Designing a minibinder against bacterial inorganic pyrophosphatase

An arginine stands out from a strand of bacterial inorganic pyrophosphatase, offering a binder both a positive charge and a long stem to lean on. Beside it lie nonpolar strand residues and a helix bearing two aromatic rings.

Target sequence: MRYNASFWESLESLLRSGEVVIDRPKGSRHPRYTDAVYPLDYGYVKGTLSLDNSGIDVWRGSGGTDRVTGALCTVDLDKRDSEVKILFDCTDEEKRTVLDFQNHQQMHAILIDRM

Starting 65-residue binder: SDEEEFERLLERIDDPEIRRIIRRAAEQFKEIAEENGIGEEFYREMIEMLRRIIAQRERERLNEQ

Computed backbone of the complex, before any changes:
Amino acid sequence: MRYNASFWESLESLLRSGEVVIDRPKGSRHPRYTDAVYPLDYGYVKGTLSLDNSGIDVWRGSGGTDRVTGALCTVDLDKRDSEVKILFDCTDEEKRTVLDFQNHQQMHAILIDRM
Amino acid sequence: SDEEEFERLLERIDDPEIRRIIRRAAEQFKEIAEENGIGEEFYREMIEMLRRIIAQRERERLNEQ
């Protein structure tokens, strides 16, 4: 089996347990690399159980599937951190687009594709 | 092995905090990749990331001189 359904079902459950809040809409500029324009809506999953829940970052696509379709594993050398970001309803083309966006300047990423 | 090549490339980054961040990220992402059946591709992807980082840092070093 190529994919572990438990990993994807956990991300699906997280998405459904919280609220997706878009704070970087498509067309807005990156706050540190202002020459970079967000190619899709970007935000996070806001939890309803904790006021200090920072949430997992989410890229929102236009595939019409209403499913998690992948994840990005990112390293940001300016922030000196790494994260896993949800690709929600992203088409294959949208996944490549956001992967390229997340491989800009000090941002680096690997795509974990959901078949 | 690809893991050995990854470690050799990582040593070319002379900032120890950057090396630590990348190594920790590799450990976390490897577990995700293995759970999703792409563990064999994982270090190849990380090697490509490291090569981009090394090239970028070398360009920045030369521009600052």

That arginine, target Arg80, initially pairs with binder Asp15 and Glu17, while binder helices 2 and 3 cover the neighboring surface. All structures and binding effects here are computed predictions, not measurements. Substitutions are always in the binder, and contact partners belong to the target.

Trial 1. In helix 2, p.Ile21Ala trims a side chain resting on target Arg80, and p.Asn36Gln lengthens one touching Trp8 and Ile112. The pair ranks higher and is kept. Ala21 meets target Asp81, and its backbone hydrogen-bonds to Ser82. Gln36 retains a hydrogen bond to target Trp8 and adds others to the Asp113 and Met115 backbones. Closer approach, longer reach or both may help.

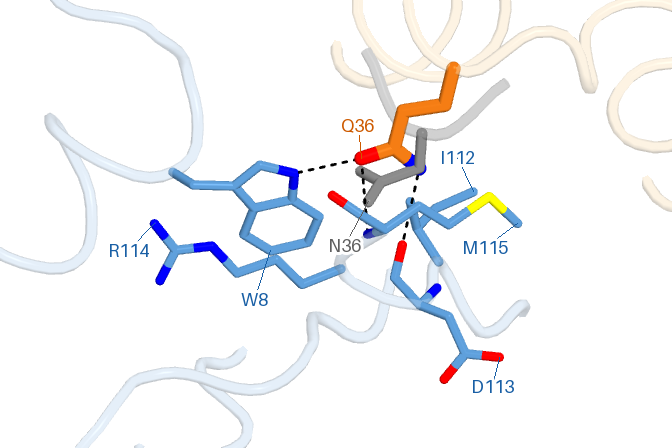
p.Asn36Gln near target Trp8, Asp113 and Met115, with the old side chain gray, the new orange and target residues blue. In every panel, a dashed line is a polar contact in that particular model; the description keeps to bonds found in a majority of the models.

Trial 2. Here p.Asp15Phe removes a loop's salt bridge to target Arg80, while in helix 3 p.Phe42Ile alters an Ile112 contact and p.Arg52His replaces a residue grazing Asn103 and His108. A large predicted loss follows. No reliable pose emerges, so lost charge pairing is only a possible cause.

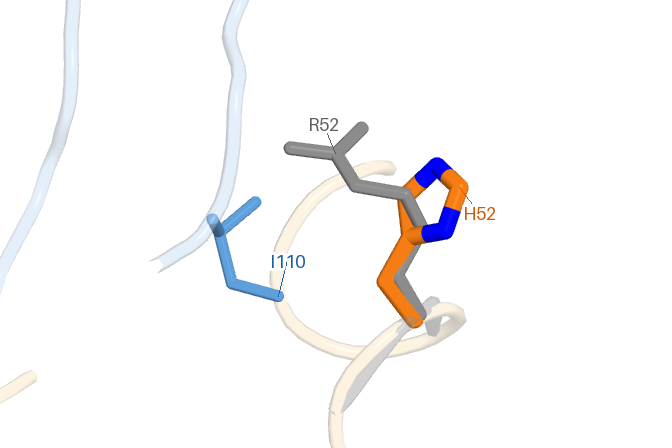
p.Arg52His with target Ile110.

Trial 3. Two reversions, p.Ala21Ile beside target Asp81 and Ser82 and p.Gln36Asn beside Trp8, Asp113 and Met115, accompany p.Ile32Val against Phe7 and Trp8. The design ranks far lower than the best design so far. Ile21 loses the Ser82 bond, Asn36 turns to target Asn4, and Val32 touches only Phe7. The missing hydrogen bonds probably matter.

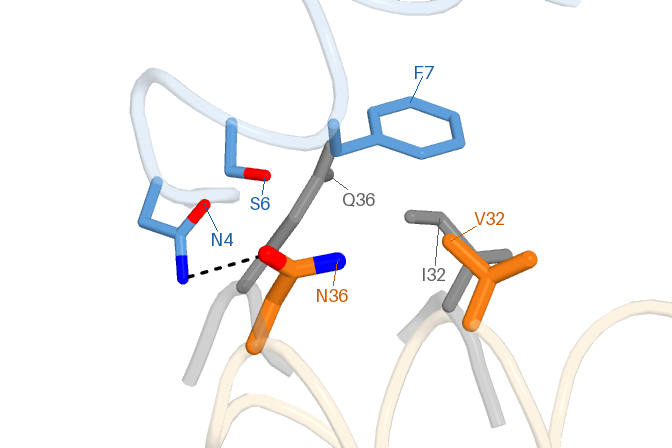
p.Gln36Asn and p.Ile32Val with target Asn4 and Phe7.

Trial 4. In helix 2, p.Ala25Ile enlarges a residue scarcely reaching target Cys73, Val75 and Ser82, while p.Ile32Val shortens the one on Phe7 and Trp8. This is computed to be favorable, and both carry forward. Ile25 settles against Cys73 and Ser82, plausibly filling spare room. Val32 keeps both aromatic partners, though binder Glu17 loses its salt bridge.

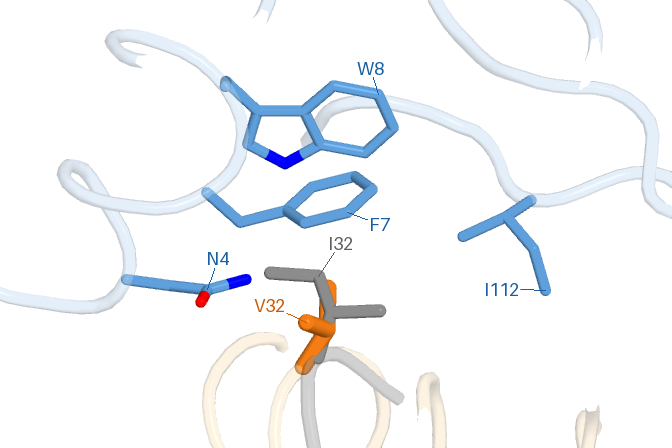
p.Ile32Val with target Phe7 and Trp8.

Trial 5. With p.Phe29Leu, helix 2 gives up a ring touching target Phe7, Cys73, Val84 and Ile112, while p.Glu60Phe replaces a helix 3 residue hydrogen-bonded to Gln106. The variant is predicted to bind worse. Leu29 retains only Phe7 and Cys73, and Phe60 finds no lasting partner. Either loss could be responsible.

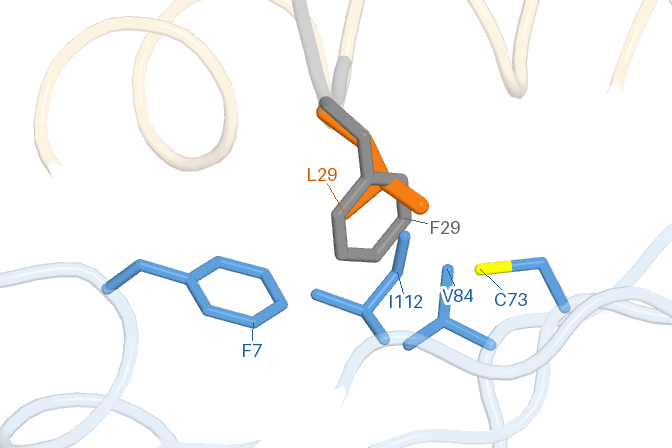
p.Phe29Leu with target Phe7, Cys73, Val84 and Ile112.

Trial 6. Rings enter helix 2 through p.Glu17Trp, at a contact with target Arg80, and p.Ala21His, against Asp81 and Ser82. The predicted loss is large. Trp17 spreads over target Val75, Arg80 and Asp81, but His21 only brushes Ser82, and binder Arg24 loses its salt bridge to Asp81. Added bulk may prop the helix away.

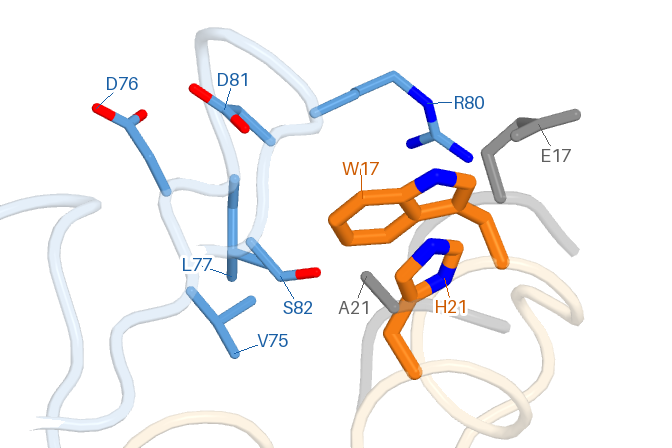
p.Glu17Trp and p.Ala21His with target Arg80, Asp81 and Ser82.

Trial 7. Next, p.Ile22Tyr changes a helix 2 residue lying on target Val75, and p.Glu60Ser shortens a partner of Gln106. The design ranks far lower and cannot be placed reliably. Tyrosine may be too large here, but no contacts confirm that.

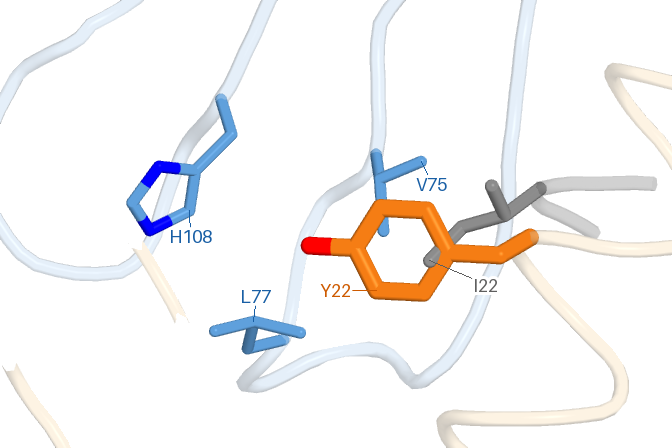
p.Ile22Tyr with target Val75, Leu77 and His108.

Trial 8. Three side chains shrink: p.Ile22Val on target Val75, p.Phe29Ile on Phe7, Cys73, Val84 and Ile112, and p.Glu45Asp, in helix 3, on Ile110. The result is a predicted gain, and all three stay. Their partners persist except Val84, so contacts alone do not explain it. Unlike leucine earlier, Ile29 still reaches target Ile112, hinting that shape matters.

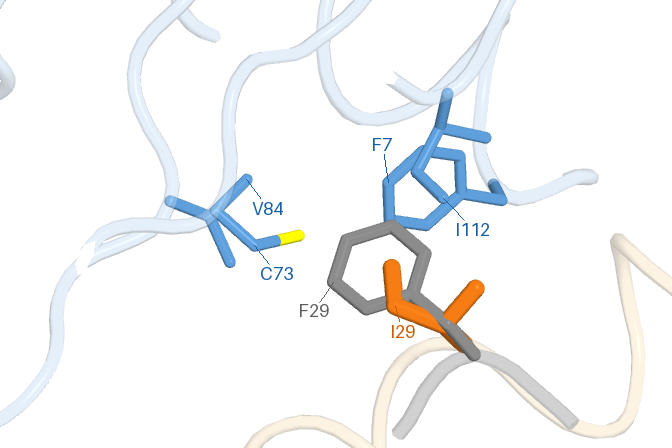
p.Phe29Ile with target Phe7, Cys73 and Ile112.

Trial 9. This trial combines p.Ala21Val beside target Asp81 and Ser82, p.Ile25Ala against Cys73 and Ser82, and p.Ala26Leu, which has no stable partner. It is computed to be strongly unfavorable. Val21 touches more residues but loses its backbone hydrogen bond, Ala25 hardly reaches the target, and Leu26 adds no contact. Binder Arg24 also releases Asp81 and Ser82, suggesting that the redistributed bulk unseats helix 2.

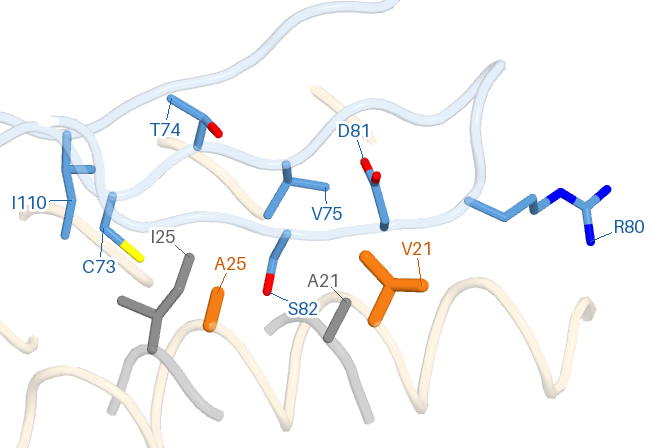
p.Ala21Val and p.Ile25Ala with target Cys73, Asp81 and Ser82.

Trial 10. Two neighbors of target Arg80 change through p.Glu17Trp and p.Ile18Leu, the latter also touching Leu77, alongside p.Ile25Val on Cys73 and Ser82. The combination ranks lower. Trp17 hydrogen-bonds to the Arg80 backbone and Val25 adds target Glu83, but Leu18 leaves Leu77. Binder Ala21 and Arg24 both lose their bonds to Ser82, which may outweigh the additions.

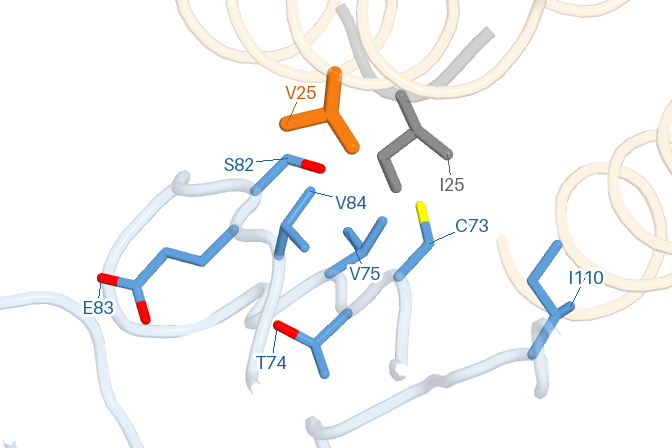
p.Ile25Val with target Cys73, Ser82 and Glu83.

Trial 11. Alanine replaces two residues, through p.Ile25Ala at target Cys73 and Ser82 and p.Asp45Ala at Ile110. Binding is predicted to be far worse. Ala45 still meets Ile110, whereas Ala25 only skims the surface and binder Arg24 loses its salt bridge. An underfilled space at position 25 is a likely contributor.

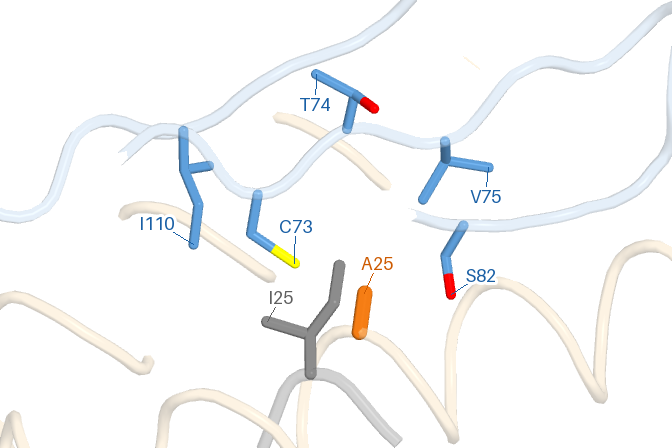
p.Ile25Ala with target Cys73, Val75 and Ser82.

Trial 12. Charges move as p.Asp15Asn neutralizes the partner of target Arg80, p.Val22Arg alters the Val75 contact, and p.Ile25Glu alters that with Cys73 and Ser82. This brings a large predicted loss. The binder's placement is uncertain, though burying charges against a largely nonpolar surface would plausibly be costly.

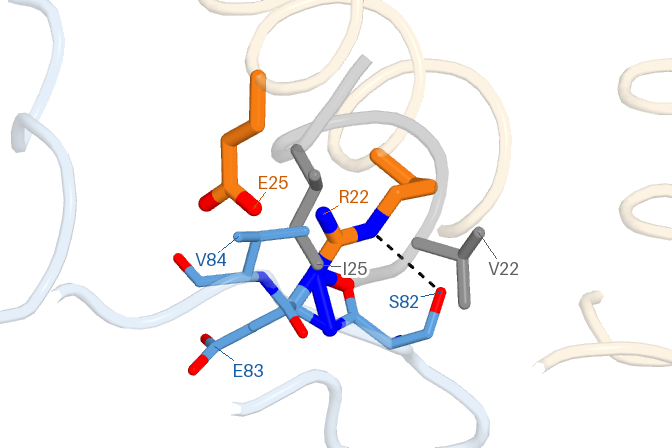
p.Ile25Glu and p.Val22Arg with target Ser82, Glu83 and Val84.

Trial 13. Here p.Asp15Leu removes the charge facing target Arg80, p.Ile25Ala cuts back the residue on Cys73 and Ser82, and p.Glu60Arg reverses the charge beside Gln106. The variant ranks far lower. Leu15 touches Arg80 without a salt bridge, while Ala25 and Arg60 make only glancing contacts. Several weakened sites probably add up.

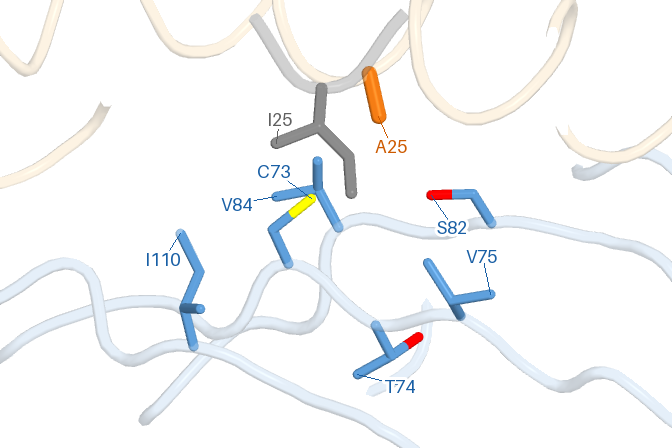
p.Ile25Ala with target Cys73, Ser82 and Val84.

Trial 14. The substitutions p.Asp15Thr and p.Arg24Met replace the salt-bridge partners of target Arg80 and Asp81, and p.Ile25Leu reshapes the residue on Cys73 and Ser82. They are computed to be unfavorable. Thr15 still touches Arg80 and Leu25 keeps both partners, but Met24 disengages. Binder Glu17 regains its bridge to Arg80, perhaps partly offsetting the lost charge pairs.

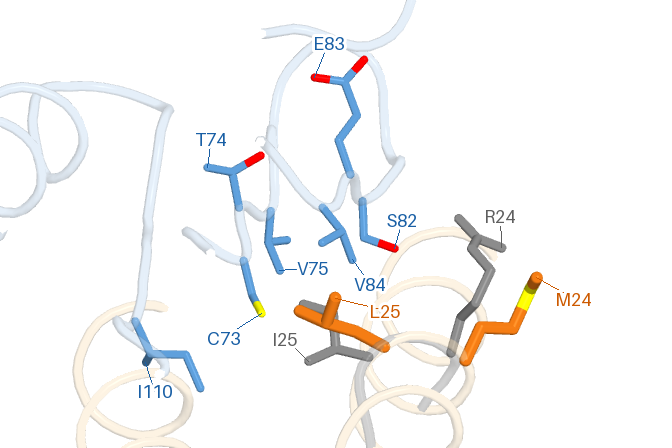
p.Ile25Leu and p.Arg24Met with target Cys73 and Ser82.

Trial 15. A charge reversal, p.Arg24Glu at target Asp81 and Ser82, joins p.Ile25Tyr at Cys73 and Ser82 and p.Phe42Trp at Ile110 and Ile112. The design is predicted to bind much worse. Without a trustworthy pose, repulsion from Asp81 and crowding by the rings remain conjectures.

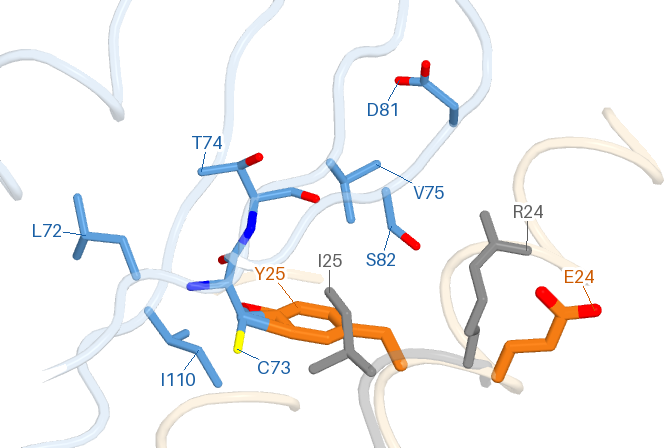
p.Ile25Tyr and p.Arg24Glu with target Cys73, Asp81 and Ser82.

Trial 16. With p.Ala21Asn, an amide arrives beside target Asp81 and Ser82, while p.Met46Leu changes a helix 3 contact with Ile110. A large loss is predicted. Both positions keep their partners, and Asn21 even hydrogen-bonds to the target Arg80 backbone. However, binder Arg24 loses its salt bridge and binder Gln36 its Met115 hydrogen bond, possibly because helix 2 shifts.

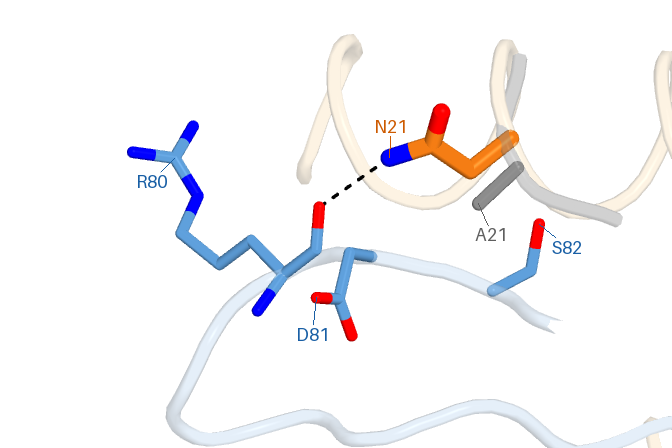
p.Ala21Asn with target Arg80, Asp81 and Ser82.

Trial 17. The substitution p.Ile25Leu, on target Cys73 and Ser82, comes with p.Glu11Ala in helix 1 and p.Glu58Arg in helix 3, neither at a persistent contact. The result ranks lower. Leu25 keeps the same partners, the other two remain unengaged, and binder Met49 leaves target Ala109. Leucine's branching may fit less well, although the charge changes could also contribute.

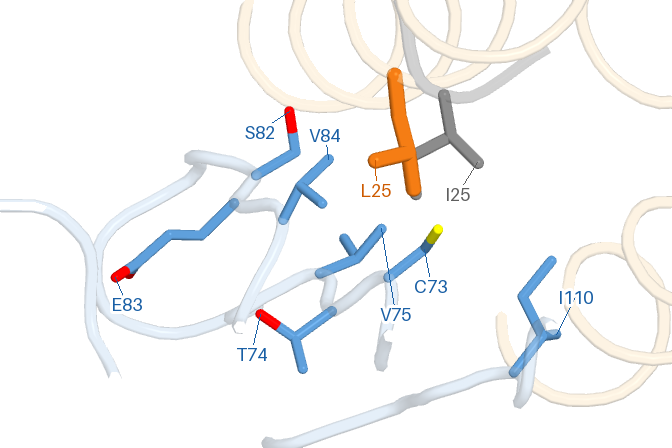
p.Ile25Leu with target Cys73, Val75 and Ser82.

The best design overall comes from trial 8 and ranks far higher than the start, with a confidently modeled interface. It carries p.Ile21Ala, p.Ile22Val, p.Ala25Ile, p.Phe29Ile, p.Ile32Val, p.Asn36Gln and p.Glu45Asp.

Final sequence: SDEEEFERLLERIDDPEIRRAVRRIAEQIKEVAEEQGIGEEFYRDMIEMLRRIIAQRERERLNEQ

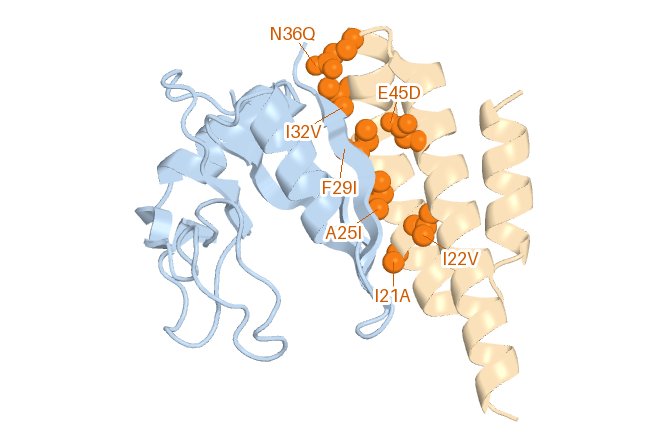
The final complex, with the target pale blue, the binder pale orange and side chains that differ from the start as orange spheres.

Because substitutions always come in groups, individual preferences are inferences. The predictions favor a closely seated helix 2, with small Ala21 against target Asp81 and Ser82, and Ile25 filling the space by Cys73. Compact, branched Val22, Ile29 and Val32 cover target Val75, Ile112, Phe7 and Trp8. On helix 3, nonpolar Phe42, Met46, Met49 and Ile53 line the surface around target Ile110 and His108.

Around this core, the predictions favor polar anchors: acidic Asp15 for target Arg80, basic Arg24 for Asp81, Gln36 for Trp8 and the Asp113 and Met115 backbones, and Glu60 for Gln106. They argue against enlarging binder position 21, shrinking or reshaping Ile25, placing charges or rings at 22 and 25, and trading those anchors for extra contacts elsewhere.